The surface that this nanobody covered had three parts: a loop at the target's N-terminus, a short stretch of helix, and the proline-containing loop after it. The target was an HTH cro/C1-type domain-containing protein from Alphaproteobacteria, possibly just one domain of it. All structures and binding effects described here came from computation, with nothing measured.

Target sequence: MALFFDRQWFEEKLAERELNQRILAAAAGMSEAELALAFKDQRELSAEEVGIFADLLGVPAAEIADRAGISTPVPGQGDLTGRLLALEKKVAALEAEIARLKGR

Starting nanobody: QVQLVESGGGSVQAGGSLRLSCAASGNISSLHKAGWFRQGPGKEREGVASIRISDSYTYYTDSVKGRFTISQDNAKNTIYLQMNSLKPEDTAMYFCAGEILIDGPDYLYFHWEYWGRGTQVTVSS

Backbone model:
């Protein structure tokens, strides 16, 4: 059970990065409904989701876990090469989602 | 090795104020956060407010924003919760808690390790 999901902090971080919740959900492999539950403190983020949030928002994974009230262990010091490759995959997924939204 | 003892609870009429104190027997600088939780009759325990010890960053659940203020006094090794504009729905047992960061070689996590016994707050209409 997440104890203190700091929705305002996440909304401010998204705005600083010129992102929105829909892009965040797509990058993290979450439905918009799943992300909405997390923002209502009704769904705990997984360790993988914490890592993706961290990469996308430009903050350490520990900061995401802290702000999301995560009680589940998350990876500490990760493999930078592996994280870069995962980020590249998430960028490609976001580009595909944007293309889908512009077309039918 | 941190012991937490709450005080300051009691009965008050709606609209009133109370100040809760949480005295720590150990060094609160070893904590990542301190916080206040509450449990009303027949309800699950919920978070109310927290403060990050290193920089005094505060968080509040929506139902208490603007009415409650959490603060720390490192010289007295004490955490406070100032509760203003109290409502009957604020009636609960209030618990002080301390969170630690466990930073291992493969993972890290945050854990609310230390808990006080609680202090009752009752708000009558």
């Amino acid at each position: 059970m997440a104890l203190f999901f700091d929705r305002q902090w996440f909304e401010e971080k998204l705005a600083e990065r010129e992102l929105n919740q829909r892009i965040l959900a797509a990058a993290a492999g979450m439905s918009e409904a799943e992300l909405a539950l997390a923002f209502k403190d009704q769904r705990e983020l997984s360790a993988e989701e914490v890592g993706i949030f961290a990469d996308l928002l430009g903050v350490p994974a520990a900061e995401i876990a802290d702000r999301a009230g995560i009680s589940t262990p998350v990876p500490g010091q990760g493999d930078l090469t592996g994280r870069l490759l995962a980020l590249e995959k998430k960028v490609a997924a976001l580009e595909a989602e944007i293309a889908r939204l512009k077309g039918r | 090795q941190v012991q937490l003892v709450e005080s300051g609870g009691g009965s008050v009429q709606a609209g009133g104020s109370l100040r809760l104190s949480c005295a720590a027997s150990g060094n609160i600088s070893s904590l990542h956060k301190a916080g206040w939780f509450r449990q009303g009759p027949g309800k699950e325990r919920e978070g109310v407010a927290s403060i990050r010890i290193s920089d005094s960053y505060t968080y509040y659940t929506d139902s208490v924003k603007g009415r409650f203020t959490i603060s720390q006094d490192n010289a007295k090794n004490t955490i406070y919760l100032q509760m203003n504009s109290l409502k009957p729905e604020d009636t609960a047992m209030y618990f002080c808690a301390g969170e630690i960061l466990i930073d291992g070689p493969d993972y890290l996590y945050f854990h609310w390790e230390y808990w006080g016994r609680g202090t009752q707050v009752t708000v009558s209409s």

Numbering runs sequentially along each chain and follows no antibody scheme. At the start, binder residues F37, S50, Y59 and W112 gathered around target F4 in the N-terminal loop. Binder H32, K33 and R52 made polar contacts with target D66 on the helix, while CDR3 lay across the helix and the following loop. Each candidate was made from the best design so far, called the parent sequence.

## L108→W and F110→M

In CDR3, binder L108 touched target A62, V74 and G76, and F110 rested on target A65 and D66. Of the two, the parent sequence and the double mutant, the better predicted binder was the parent. The candidate could not be placed reliably on the target. Tryptophan may have been too bulky, or methionine a poor substitute for a flat ring, but the effects could not be separated.

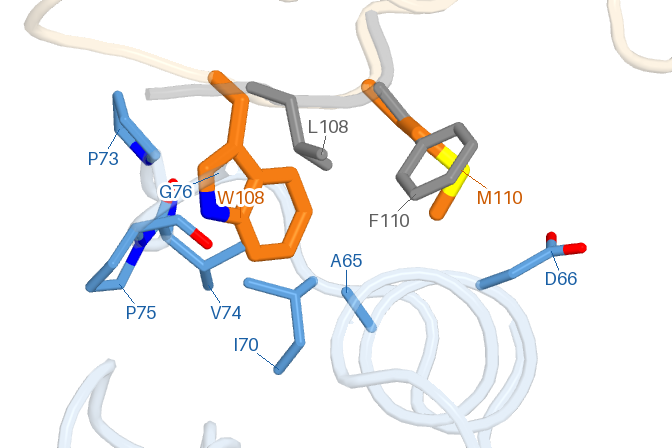
L108→W and F110→M laid onto the earlier pose near target A65, D66 and V74, with old side chains gray, new ones orange and target residues blue. Throughout, dashed lines are the polar contacts of just the one model drawn; the description keeps to bonds found in a majority of the models.

## Y59→M and L108→F

Binder Y59 in CDR2 lay against target F4, F5 and D6 and hydrogen-bonded to the F5 backbone. L108 had a backbone hydrogen bond with target V74. With these mutations, interaction with the target was predicted to be favoured, and both were carried forward. M59 kept the packing without the hydrogen bond. F108 kept its backbone bond and touched A61, A62 and V74, while binder Y107 also reached V74. A ring plausibly suited this nonpolar patch, though either mutation could have supplied the gain.

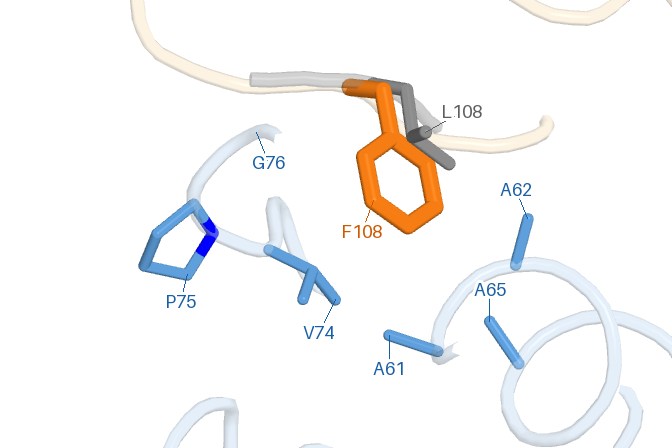
L108→F beside target A61, A62 and V74.

## M59→E

Binder M59 sat against target F4, F5 and D6. According to the prediction, the glutamate candidate bound far worse than the parent sequence. No trustworthy model of the complex emerged. A carboxylate here would probably have been unwelcome both beside the F4 ring and near the negative charge of D6.

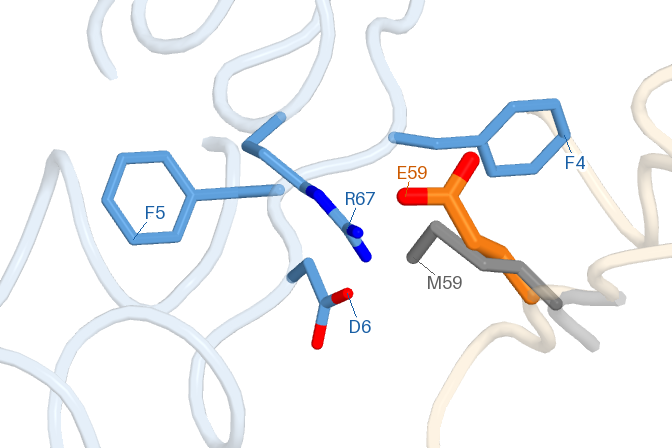
M59→E with target F4, F5, D6 and R67.

## K33→R

Binder K33 in CDR1 formed a salt bridge with target D66 and a hydrogen bond to its backbone. Between the parent sequence and this candidate, the computation preferred the parent. Arginine made both of the same interactions, so the contacts did not explain the loss.

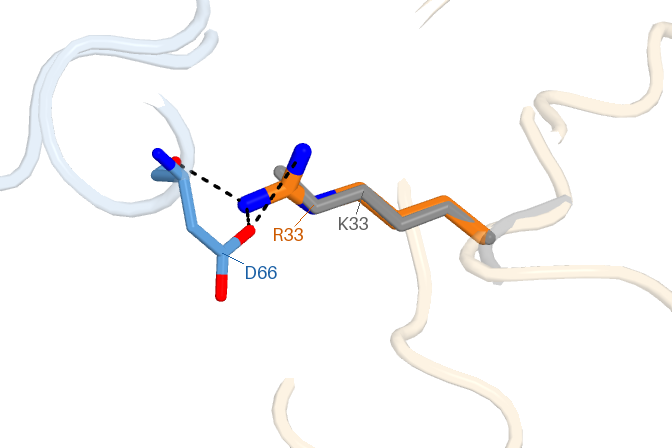
K33→R at target D66, with the old binder laid onto the new pose.

## Y109→Q

Binder Y109 in CDR3 leaned on target P73. Under this mutation, the modelled interaction was favoured, and the candidate became the parent sequence. Q109 still touched P73 and added a hydrogen bond to the backbone of target S71. Binder F108 gained contact with A65, while M59 lost F5. Loops often leave backbone groups free for pairing, and the glutamine amide probably took advantage of one.

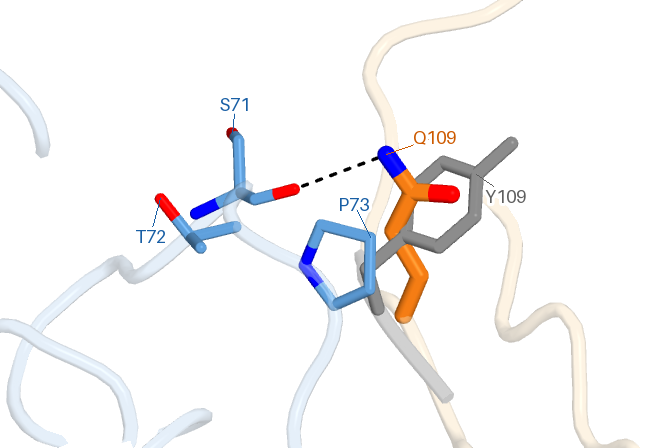
Y109→Q alongside target S71, T72 and P73.

## S50→G

Binder S50 in CDR2 was in contact with target F4. The glycine candidate was predicted to bind far worse than the parent sequence. Its position on the target was left uncertain. Removing even this small side chain may have opened a gap beside F4 or loosened the binder's strand.

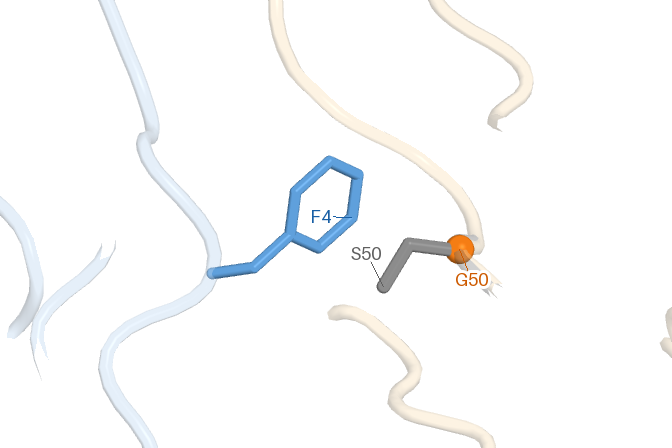
S50→G near target F4, with the candidate laid onto the earlier pose.

## Y107→T and F108→L

Binder Y107 covered target P73, V74 and P75, while F108 stretched from A61, A62 and A65 to V74 and the residues beyond. Of the two designs, the parent sequence was the better predicted binder. T107 touched only V74, and L108 kept just A62 and its backbone bond with V74. The smaller side chains apparently covered too little of this surface, though their shares of the loss were unknown.

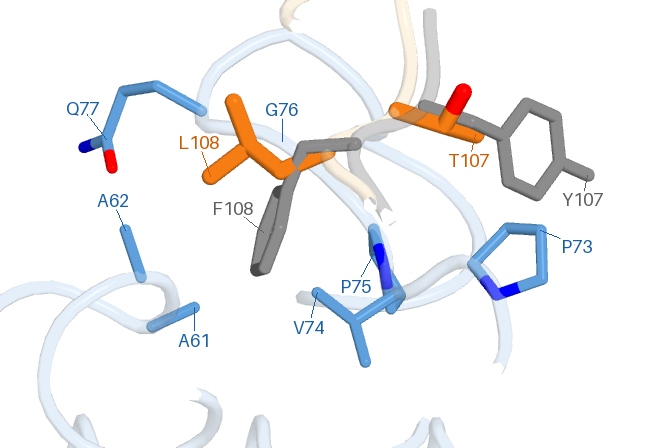
Y107→T and F108→L facing target A61, A62, P73, V74 and P75.

## K33→R, M59→L and E99→Q

Binder K33 paired with target D66, M59 touched F4 and D6, and E99 in CDR3 held its negative charge close to that of D66. Together, these mutations were computed to favour the interaction, and all three entered the parent sequence. R33 kept the salt bridge without the backbone hydrogen bond, L59 packed as methionine had, and Q99 made no lasting contact.

Relief of repulsion at D66 was a plausible cause, although leucine may also have fitted better. Since K33→R alone had been unfavourable, arginine was either offset by the other mutations or suited to its new surroundings.

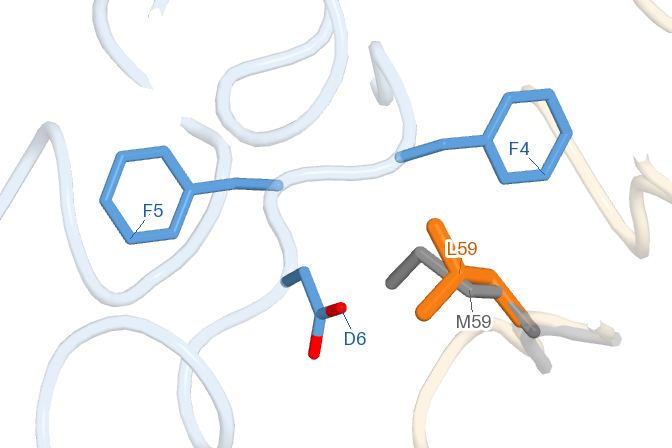
M59→L against target F4, F5 and D6.

## F108→H

Binder F108 spanned target A61, A62 and A65 on the helix and V74, P75 and G76 in the loop. According to the prediction, the histidine candidate bound worse than the parent sequence. H108 retained only A62 and the backbone bond with V74. This single mutation suggested that a smaller, more polar ring could not match phenylalanine on a nonpolar patch.

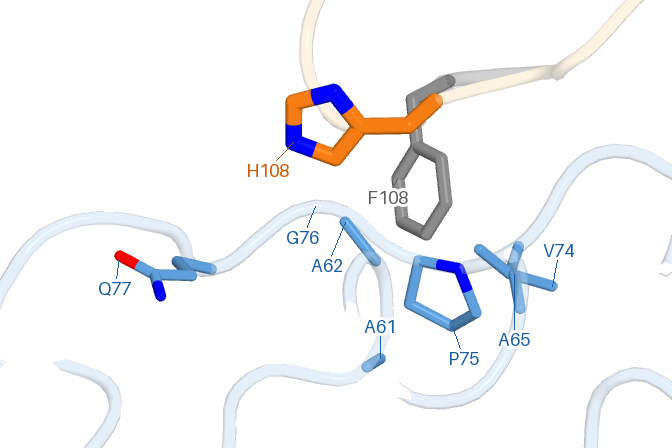
F108→H among target A61, A62, A65, V74 and P75.

## S50→V and Y107→V

Binder S50 adjoined target F4, and Y107 rested on P73. The parent sequence was by far the better of the two in predicted binding. Yet V50 still touched F4, and V107 touched both P73 and V74, so the contacts offered no clear explanation. Crowding at position 50 and loss of the ring at 107 were both possible.

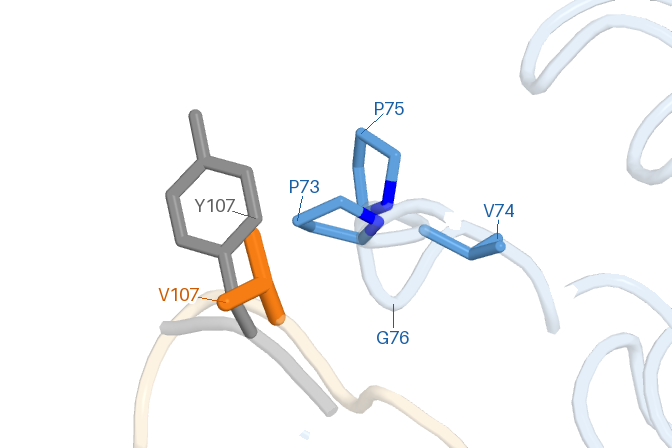
Y107→V near target P73 and V74, with the old binder laid onto the new pose.

## Q109→I and W112→A

Binder Q109 touched target P73 and hydrogen-bonded to the S71 backbone, while W112 in CDR3 lay against F4. Under these mutations, the predicted interaction was strongly disfavoured. The candidate found no dependable binding position. Isoleucine has no side-chain group for that hydrogen bond, and alanine would have stripped a large ring from beside F4. Either might have been responsible.

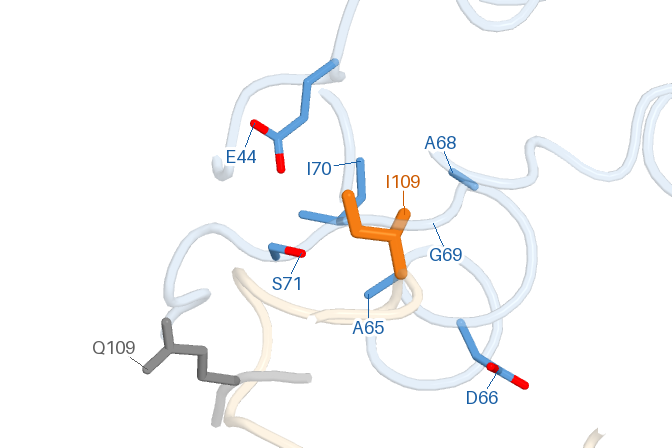
Q109→I laid onto the earlier pose, near target G69, I70 and S71.

## L59→S and F110→L

Binder L59 contacted target F4 and D6, and F110 covered A62, A65 and D66. This candidate was expected to bind far worse than the parent sequence. S59 touched only F4, and L110 left the helix for G69. Binder Y107 also lost P73, and F108 lost A61 and P75 while gaining D66. The pattern suggested that CDR3 had shifted, though the serine may have contributed to the loss too.

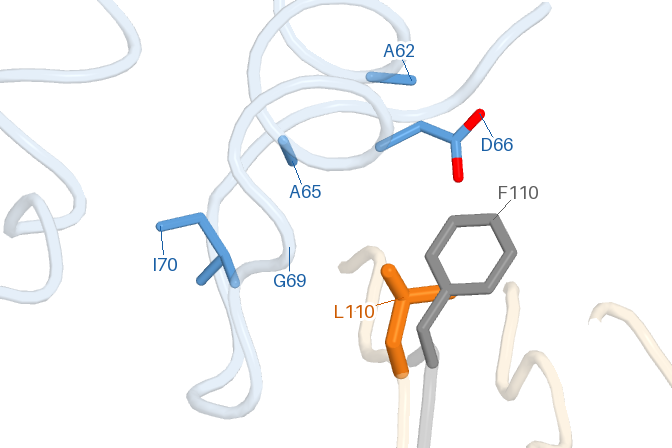
F110→L with target A62, A65, D66 and G69.

## R33→E, Y57→E and F110→N

Binder R33 formed a salt bridge with target D66, Y57 in CDR2 touched and hydrogen-bonded to D6, and F110 lay on the helix. Of the parent sequence and this triple mutant, the prediction preferred the parent by a wide margin. The complex could not be modelled with confidence. Each new glutamate replaced the partner of an aspartate, inviting repulsion, and asparagine removed a nonpolar ring. No single cause could be picked out.

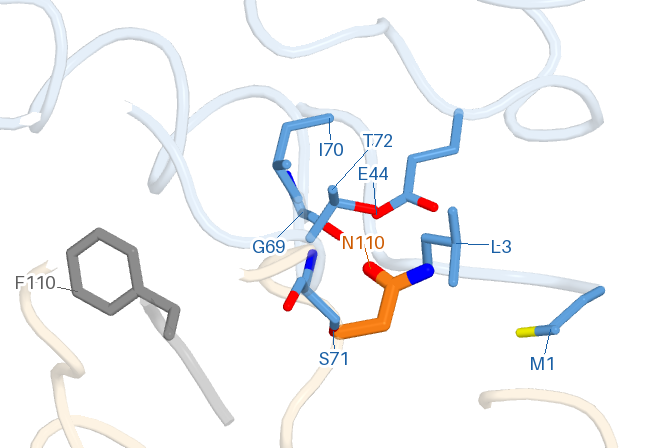
F110→N laid onto the earlier pose, near target G69, I70 and S71.

## L59→G

Binder L59 packed against target F4 and D6. With glycine there, the computed interaction was disfavoured. G59 only grazed F4, and binder F37 and W112 exchanged their contact with F4 for L3. The leucine side chain therefore seemed to help hold the target's N-terminal loop in place.

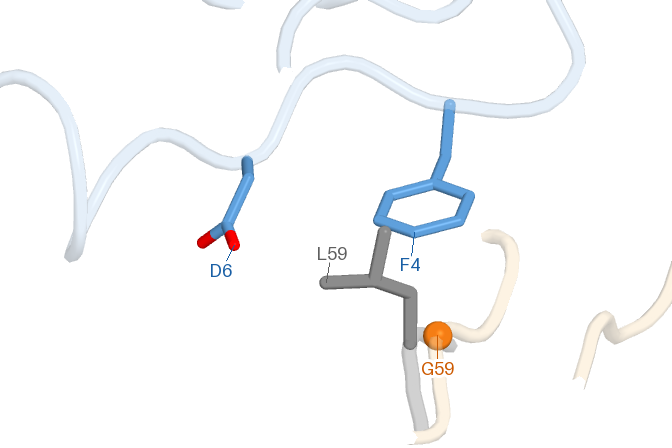
L59→G next to target F4 and D6.

## R33→K, L59→Y and F108→E

Binder R33 paired with target D66, L59 met F4 and D6, and F108 bridged the helix and following loop. According to the prediction, this candidate bound far worse than the parent sequence. K33 and Y59, both starting residues, still met the same target residues. E108 kept A62, G76 and the backbone bond with V74, but gave up the rest of its packing. A charge on this nonpolar patch was the likeliest cause, although it was not tested alone.

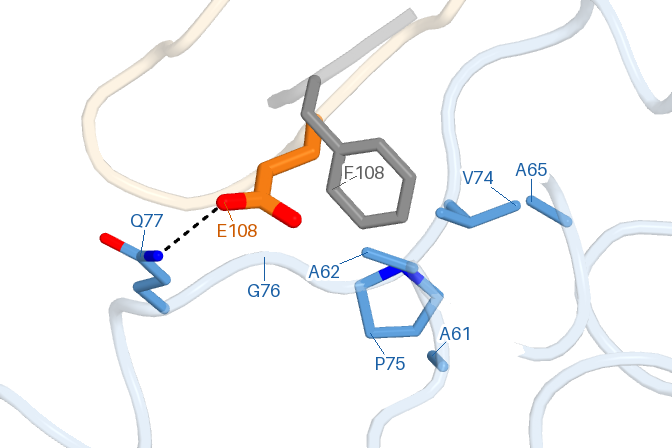
F108→E opposite target A61, A62, V74 and G76.

## D106→S

Binder D106 in CDR3 shared a backbone hydrogen bond with target G76. Of the two, the parent sequence and the serine candidate, neither was clearly the better predicted binder, so the parent was retained. S106 kept the bond, as might be expected for one made between backbones. Binder D103 gained contacts with target G78 and D79, without evident benefit.

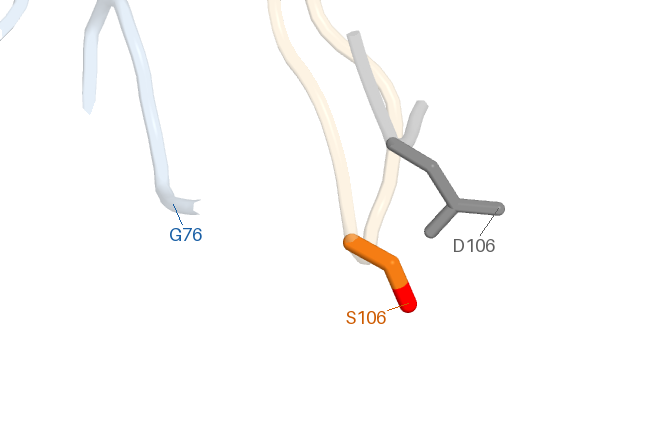
D106→S beside target G76.

## Y57→W and F110→L

Binder Y57 touched and hydrogen-bonded to target D6, and F110 rested on A62, A65 and D66. Under these mutations, interaction with the target was predicted to be strongly disfavoured. W57 packed against D6 and R67 but lacked the hydrogen bond, and L110 touched only D66. Binder F108 again lost A61 and P75, as in the other candidate with F110→L. This suggested that F110 supported the neighbouring ring, though the lost bond to D6 may also have mattered.

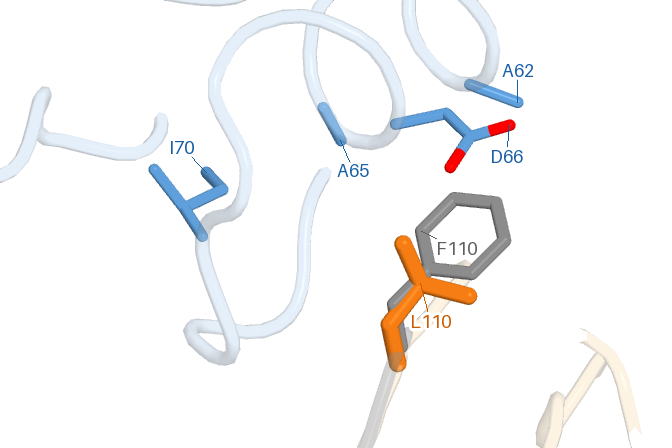
F110→L against target A62, A65 and D66.

## What the predictions favoured

The best design overall was the one produced by K33→R, M59→L and E99→Q. Relative to the start, it carried K33→R, Y59→L, E99→Q, L108→F and Y109→Q. It was predicted to bind far better than the starting nanobody, and its interface was modelled with confidence.

Final nanobody: QVQLVESGGGSVQAGGSLRLSCAASGNISSLHRAGWFRQGPGKEREGVASIRISDSYTLYTDSVKGRFTISQDNAKNTIYLQMNSLKPEDTAMYFCAGQILIDGPDYFQFHWEYWGRGTQVTVSS

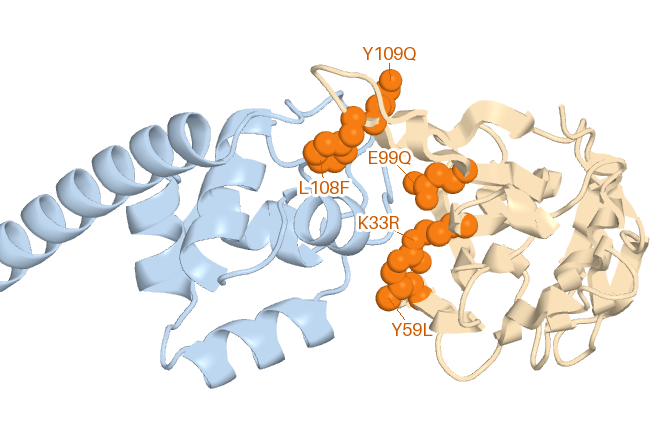
The final complex, with the target pale blue, the binder pale orange and the side chains that differ from the start as orange spheres.

Around target F4, the predictions favoured a nonpolar side chain such as leucine at binder position 59, with S50, F37 and W112 retained and Y57 hydrogen-bonding to D6. At target D66, they favoured H32 together with positive charges at 33 and 52. A neutral residue at 99 was plausibly helpful, though never tested alone.

Across the helix and following loop, they favoured phenylalanine at binder positions 108 and 110, tyrosine at 107 against target P73, and glutamine at 109 to pair with the S71 backbone. Position 106 accepted serine as readily as aspartate. The changes to avoid were acidic side chains facing target D6 or D66, glycine at binder positions 50 or 59, and smaller or more polar replacements for the rings at 108 and 110.